Minibinder variants against a DUF2922 domain-containing protein from Anaerococcus

The site on this Anaerococcus DUF2922 domain-containing protein posed a mixed chemical problem. A strand offered backbone groups for hydrogen bonding, nonpolar side chains lay along that strand and a neighbouring helix, and charged residues bordered both. A binder had to cover the nonpolar surface while replacing the water it stripped from polar groups. All structures and all changes in binding described here came from computation, not from measurement.

Target sequence: MTKRLKLQFADDKGTKRMISIDNPKEGIDDAGVNQAMDEIIASEALATKDGKVSKKVKAYLENVETQEFNIR

Starting binder, 75 residues: SDKEITISLELFEAHRKLLISYAKQGLSPKETWEEIKKKAKSPAERRRKLYGFLAKIAYSGGSDSTKNYPALYDQ

Predicted complex (target, then binder):
Amino acid sequence: MTKRLKLQFADDKGTKRMISIDNPKEGIDDAGVNQAMDEIIASEALATKDGKVSKKVKAYLENVETQEFNIR
Amino acid sequence: SDKEITISLELFEAHRKLLISYAKQGLSPKETWEEIKKKAKSPAERRRKLYGFLAKIAYSGGSDSTKNYPALYDQ
Repeated sequence: MTKRLKLQFADDKGTKRMISIDNPKEGIDDAGVNQAMDEIIASEALATKDGKVSKKVKAYLENVETQEFNIR
Repeated sequence: SDKEITISLELFEAHRKLLISYAKQGLSPKETWEEIKKKAKSPAERRRKLYGFLAKIAYSGGSDSTKNYPALYDQ
């Protein structure tokens, strides 16, 4: 089972961009997530083809379980 | 589809010391990224530094990341 934290942003035109964080810390809460997303926006480091991201769209934890099949 | 950047602890650790140094200087997130961009000598280097910068923010949960690094790491 693999945990990932997904953070989705948008620019002023609504074009979205997602960051996926592997193995997030235990006990993540709304305040920490909001602060991280706010800092990413304020940095202006993250952009789409249409400009810098400016909005927080959503954030969620994702649990992934993988079953491999044999293929020939 | 949504364009997605995957951030790992490995990316964070590769840039950890530099980014902590900037945080201790009291730089804003924007000022920090601008200083990092100035040091990149190629588009490939700029991309690596971008991913390291994003990793630091995501794993630290704030501008003062020195106290939060161990809490973000789950071994």

In the starting model, binder I5 and I7 made backbone hydrogen bonds to the target strand at M18, S20 and D22. The binder's third helix lay against target I19, I21, A36, I40 and A45, and its second helix reached target S43, E44 and A45. Each trial was compared with the template, meaning the best design up to that point. Mutations always refer to the binder.

1. K30->R, I57->L and D74->L together were predicted to be damaging. In the template, binder K30 formed a salt bridge with target E44, binder I57 rested against target A36, E39 and I40, and binder D74 had no lasting contact. The variant could not be placed reliably on the target, so its contacts were unknown. Two mutations were conservative, but leucine branches differently from isoleucine and arginine has a broader charged group than lysine, so either could have spoiled a close fit. The starting design remained the template.

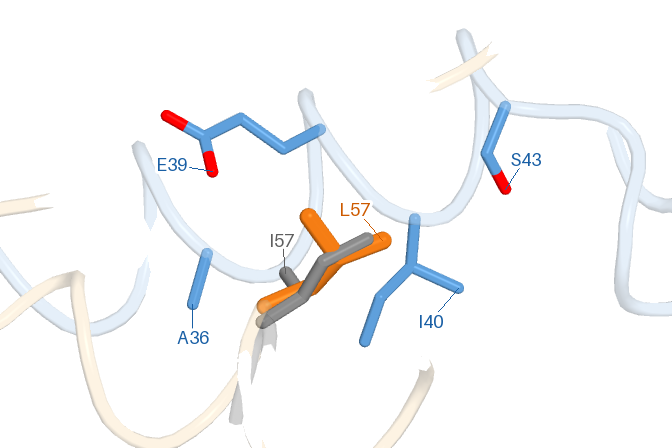
Binder I57->L beside target A36, E39, I40 and S43, with the old side chain in gray, the new one in orange and target residues in blue. In every panel, a dashed line is a polar contact in that particular model; the text counts only contacts that most of the models share.

2. I5->P was predicted to be tolerated, with no clear gain. Binder I5 had made backbone hydrogen bonds to target M18 and S20, whereas proline, which has no amide hydrogen, only grazed S20. Binder D2 and K3 lost their hydrogen bonds to target Q8 and M18, and binder L54 left target I19, while binder T6 gained contact with target D22. The stiffer proline backbone may have offset these losses. The template was unchanged.

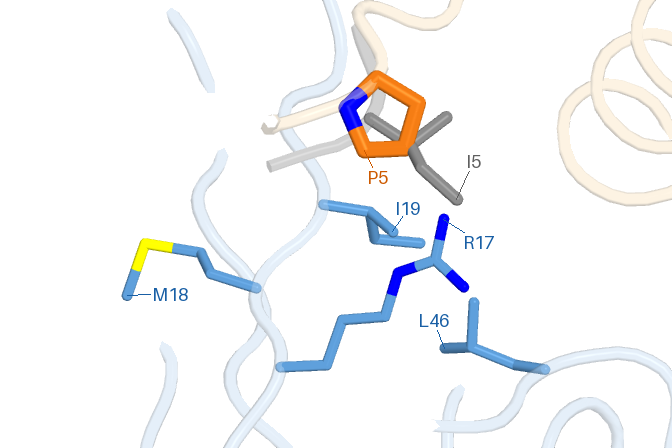
Binder I5->P with target R17, M18, I19 and L46.

3. With I5->L, I57->R and G61->Y, the modelled interface deteriorated. No dependable bound arrangement emerged. Arginine put a long, charged side chain where binder I57 had covered target A36 and I40, and tyrosine added a ring where binder G61 had just brushed target G32. Either was a plausible cause, although neither could be separated from the mutation at the strand-pairing binder I5. The set was dropped.

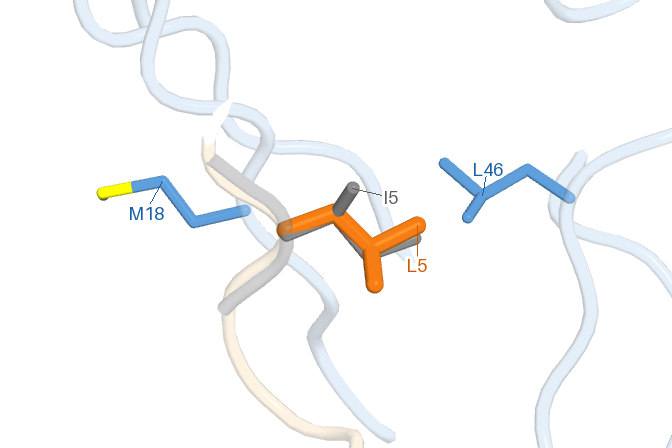
Binder I5->L with target M18 and L46.

4. The combination of I5->P, G61->A and S63->G was predicted to be advantageous. Where glycine had only brushed target G32, binder A61 sat against target G32 and A36 and made a backbone hydrogen bond to target K25. Binder P5 kept the backbone bond to target S20 but not to M18, and binder position 63 exchanged a faint contact with target Q35 for one with K25. The losses at binder D2, K3 and L54 seen in trial 2 recurred. A methyl group filling a small space against the target helix was a reasonable explanation, but this trial did not isolate it. All three mutations entered the template.

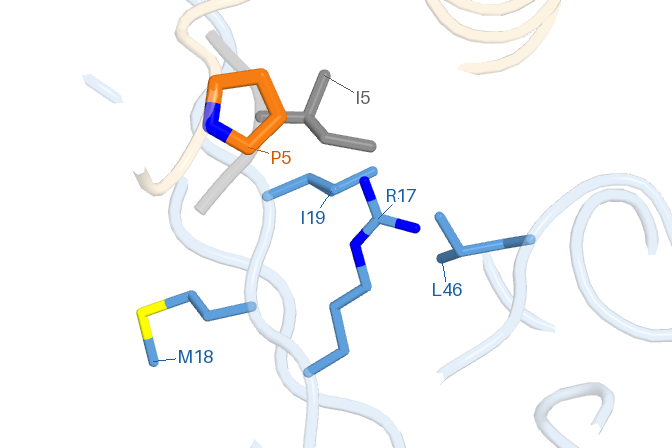
Binder I5->P near target R17, M18, I19 and L46.

5. E4->D, L54->S and A61->L were predicted to be severely damaging, and the model gave no trustworthy complex. Aspartate shortened the binder side chain that had formed a salt bridge with target K6, serine withdrew nonpolar surface from target I40, and leucine added bulk where alanine had fitted against target G32 and A36. With three parts of the interface altered at once, the cause stayed unresolved. None was kept.

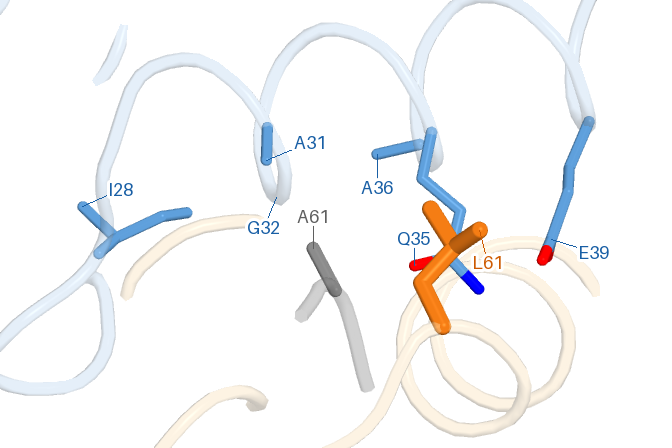
Binder A61->L, with the variant laid onto the template's pose, among target I28, A31, G32, Q35, A36 and E39.

6. The modelled interface deteriorated with I7->Y alone. Binder I7 had touched target I19 and I21 while its backbone paired with target S20 and D22; tyrosine retained only the I21 contact. Binder E4 lost its salt bridge to target K6, and binder Y59 moved from target I21 and D22 to K25. A compact, branched side chain seemed to suit this stretch of strand better than a large ring with a polar tip. The template kept isoleucine.

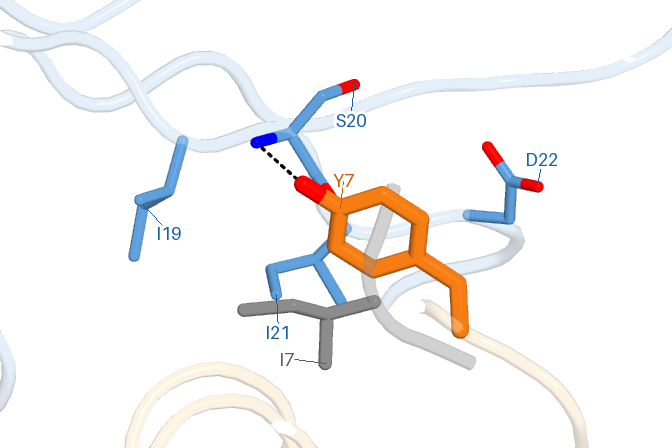
Binder I7->Y alongside target I19, S20, I21 and D22.

7. P29->N, G62->R and G63->W were predicted to be highly damaging. Binder P29 had leaned on target E39 and S43, and both binder glycines had lightly touched target K25, with G62 also near target G32 and Q35. The variant had no reliable placement. Replacing two adjacent glycines with large residues may have restricted the loop, though the loss of proline could also have mattered. The template stood.

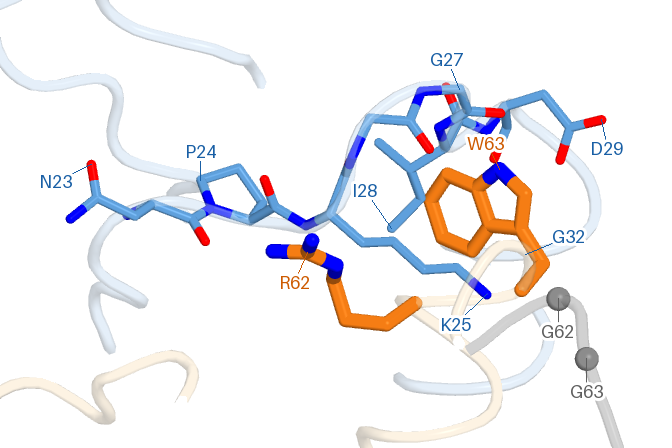
Binder G62->R and G63->W, with the variant laid onto the template's pose, near target N23 through D29 and G32.

8. The single mutation Y51->Q was predicted to be damaging. Binder Y51 had made only glancing contact with target R17, yet without it the binding position became uncertain. The contacts did not explain this result. One possibility was that the ring supported the binder's own fold around the third helix. Tyrosine was retained.

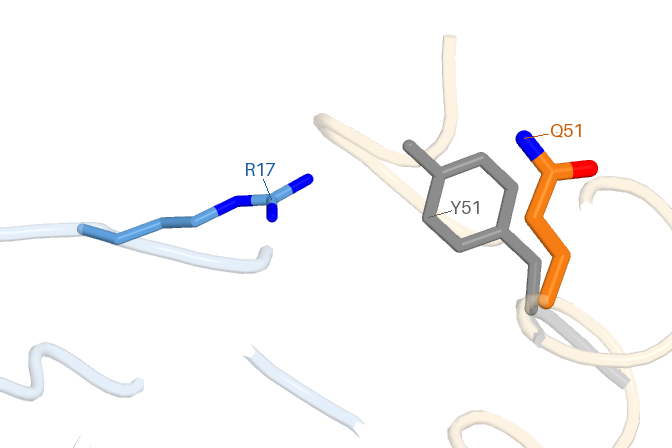
Binder Y51->Q with target R17.

9. With A61->Q, the modelled interface deteriorated sharply. Binder A61 had lain against target G32 and A36 with its backbone bonded to target K25, and the glutamine variant yielded no dependable complex. Glycine and alanine on a helix face let a partner approach closely, which probably left little room for a longer side chain. This also suggested that A61->L had contributed to the outcome of trial 5. Alanine stayed in the template.

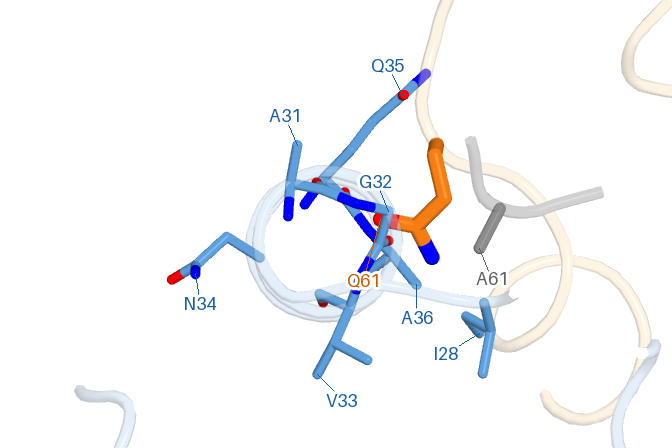
Binder A61->Q, with the variant laid onto the template's pose, beside target I28 and A31 through A36.

10. G63->S, a return to the starting residue, was predicted to be advantageous. Both residues only skimmed target K25, so contacts offered no explanation, although serine may have steadied the loop. This variant became the template. It differed from the neutral variant of trial 2 only by G61->A, which supported alanine as the useful mutation in trial 4.

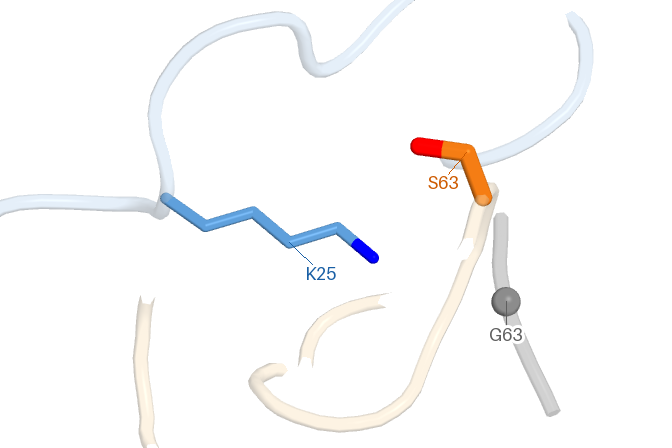
Binder G63->S with target K25.

11. K30->L, F53->Y and A58->F caused a large deterioration of the modelled interface, leaving no credible bound arrangement. Leucine could not keep the salt bridge to target E44, tyrosine added a hydroxyl to a ring that had rested on target S43 and A45, and phenylalanine demanded much more room than binder A58 had occupied against target I21. Crowding beneath the third helix was plausible, but the effects were not separated. The mutations were discarded.

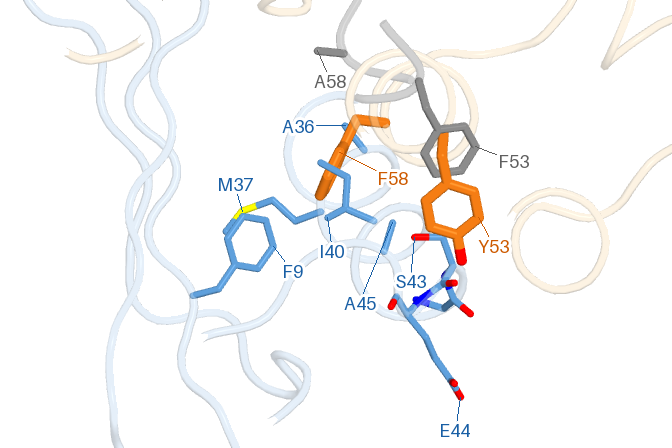
Binder A58->F and F53->Y, with the variant laid onto the template's pose, among target F9, A36, M37, I40 and A42 through A45.

12. K49->M was predicted to be strongly advantageous. Neither lysine nor methionine made a persistent contact with the target, so the interface contacts did not account for the gain. Methionine is uncharged and favors helices, and it may have stabilized the third helix, which presented binder L50, F53, L54 and I57 to the target. M49 was carried into the template.

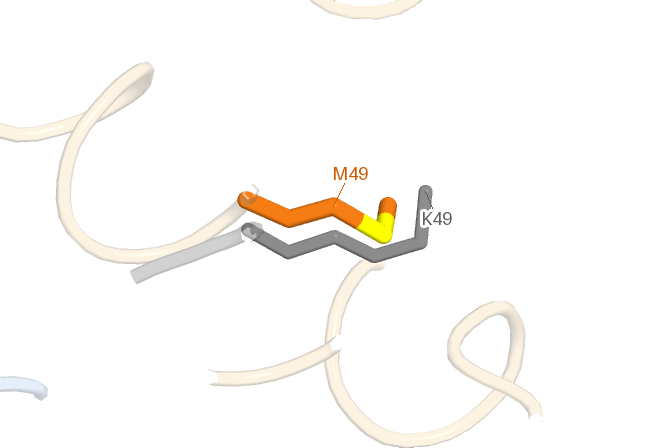
Binder K49->M, with no target residue close enough to be drawn.

13. I57->N was predicted to be severely damaging. Binder I57 had covered target A36, E39 and I40, and the asparagine variant could not be positioned with confidence. A polar amide was probably a poor substitute against this largely nonpolar patch, where it would shed water with few hydrogen-bond partners in return. The result agreed with trials 1 and 3, in which replacements of I57 had come with other mutations. Isoleucine was kept.

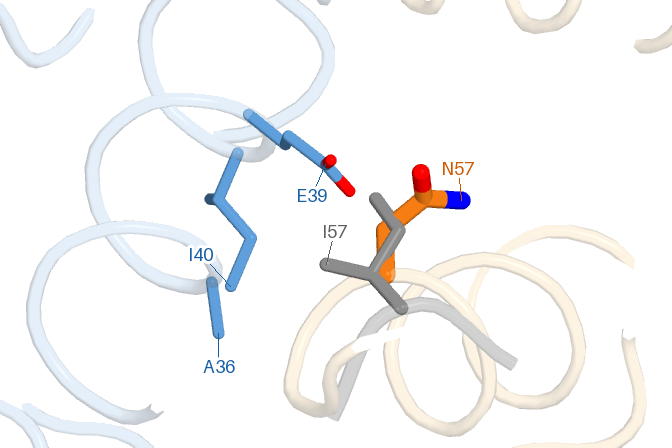
Binder I57->N facing target A36, E39 and I40.

14. The modelled interface deteriorated greatly with A61->E. In the current template, binder A61 contacted target G32 and made the backbone hydrogen bond to target K25. Glutamate lost that bond and only grazed target K25, G32, Q35 and A36, while binder Y69 lost its contact with target K25. Because neutral glutamine had also fared badly, size seemed a likelier cause than charge alone. The template was unchanged.

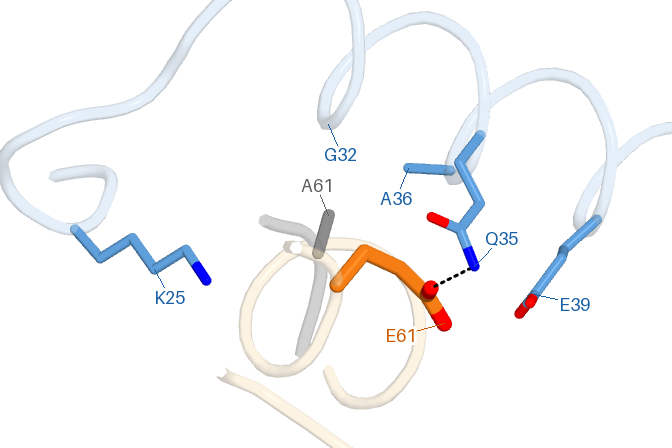
Binder A61->E with target K25, G32, Q35, A36 and E39.

15. I7->F, W33->S and Y59->L were predicted to be highly damaging. Binder F7 preserved the backbone pairing with target S20 and D22 but lay against I19 in place of I21. Binder S33 traded tryptophan's contact with target A45 for a hydrogen bond to the backbone of target S43. Binder L59 still touched target I21 but lacked tyrosine's bond to the backbone of target D22. Elsewhere, binder Y51 bonded to target R17 and binder L54 reached target A45 and L46, while binder F53 left target S43 and A45 and binder A61 lost its bond to target K25. The new contacts apparently did not repay the losses, which included two aromatic rings over target A45. None of the three was adopted.

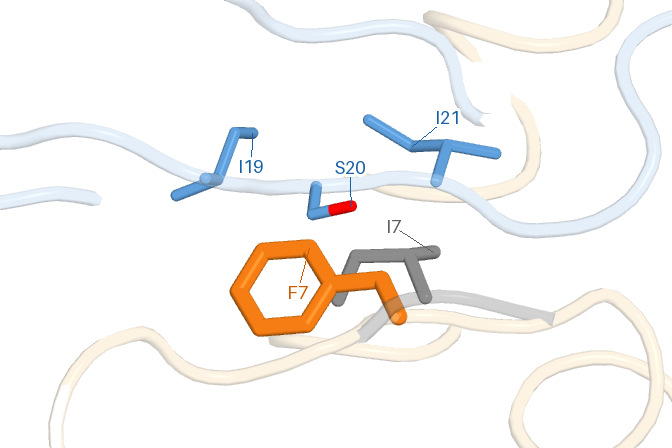
Binder I7->F alongside target I19, S20 and I21.

16. P29->A left the modelled interface about as favorable as before. Binder P29 had touched target E39 and S43, and alanine kept only the S43 contact. Neither the proline ring nor its contact with target E39 therefore appeared essential. With nothing clearly gained, the template retained proline.

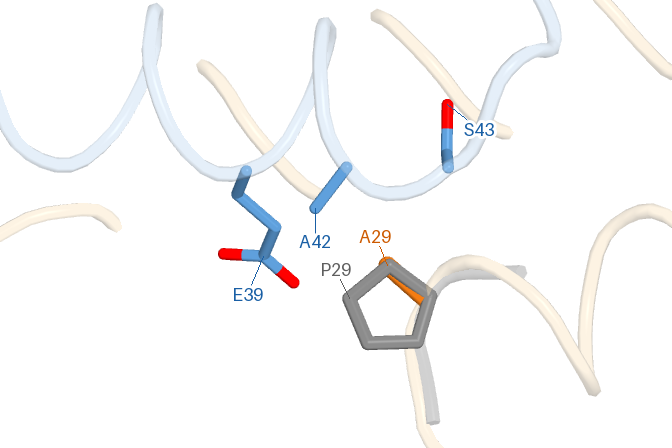
Binder P29->A with target E39, A42 and S43.

17. K30->Q, L54->F and Y69->F were predicted to be tolerated. Binder Q30 replaced the salt bridge to target E44 with a hydrogen bond. Binder F54 reached target I19 and L46 as well as I40, leucine's only partner, while binder F69 no longer held target K25. Binder I7 gained target I19, and binder Y59 gained target P24 and a bond to the backbone of target N23. Against this, binder E4 lost target K6 and M18, and binder P5 lost its backbone bond to target S20. Broader nonpolar contact may have balanced the looser strand pairing. The template stood.

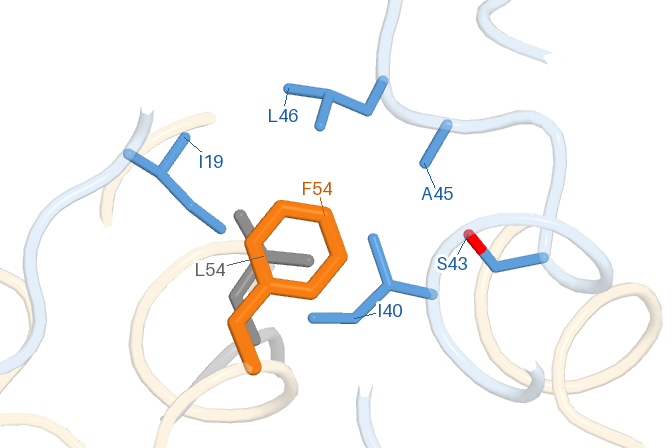
Binder L54->F among target I19, I40, S43, A45 and L46.

18. With E13->A, Y59->F and S63->L, predicted binding held roughly level. Binder position 13 made no steady contact in either form, and binder F59 gave up tyrosine's contacts with target I21 and D22. Where serine had only skimmed target K25, binder L63 formed a backbone bond to it and nestled among target L5, I21, I28, G32, V33 and A36. Binder S65 paired with the backbone of target N23, and binder I7 gained target I19. Binder A61 shifted from target K25 and G32 to Q35, and binder Y69 left target K25. The loop seemed to have exchanged one set of contacts for another of similar worth, and the mutations were not carried forward.

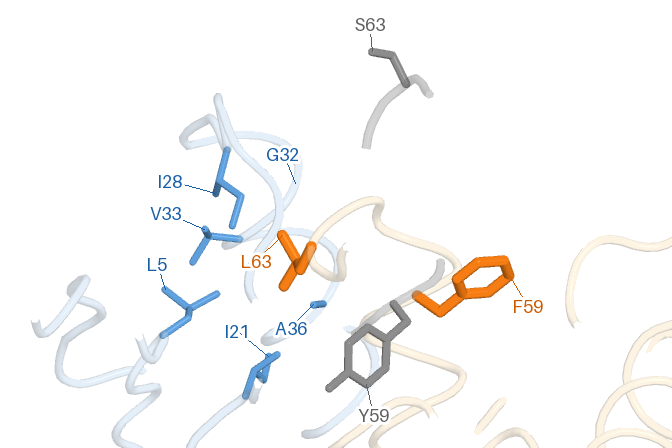
Binder S63->L and Y59->F, with the old binder laid onto the new pose, among target L5, I21, I28, G32, V33 and A36.

The best design overall was the template from trial 12. It carried I5->P, K49->M and G61->A, had a confidently modelled interface, and was predicted to bind far better than the start.

Final binder: SDKEPTISLELFEAHRKLLISYAKQGLSPKETWEEIKKKAKSPAERRRMLYGFLAKIAYSAGSDSTKNYPALYDQ

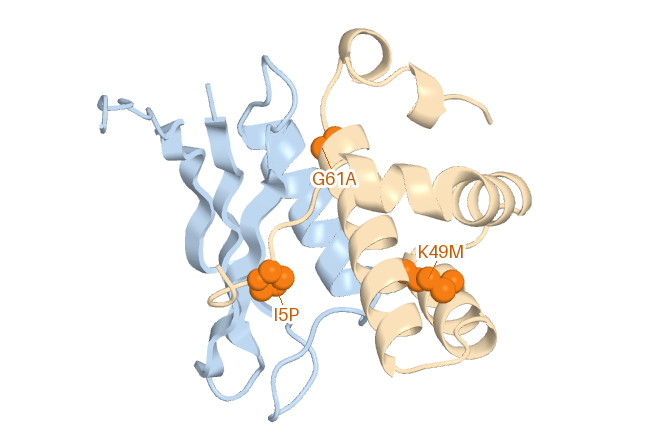
The whole final complex, with the target in pale blue, the binder in pale orange and the side chains that differ from the start as orange spheres.

The predictions favored a binder that paired with the target strand and covered the adjacent nonpolar surface with closely fitting side chains. Binder P5 and I7 supplied backbone bonds to target S20 and D22, with isoleucine preferred over tyrosine at position 7. On the third helix, binder I57 covered target A36 and I40, binder L54 met target I40, and binder A58 and Y59 met target I21. Binder W33, L50 and F53 gathered around target A45. At the edges, binder E4 and K30 formed salt bridges with target K6 and E44, although one tolerated combination lacked both.

The models also favored alanine at binder position 61, serine over glycine at 63, methionine over lysine at 49 and tyrosine over glutamine at 51, the last three despite little or no target contact. They disfavored a long side chain at 61 and a polar one at 57, and every variant that replaced I57 or put a ring at position 7 fared worse. Added nonpolar bulk was accommodated at binder positions 54 and 63, in combination with other mutations, but brought no net predicted gain.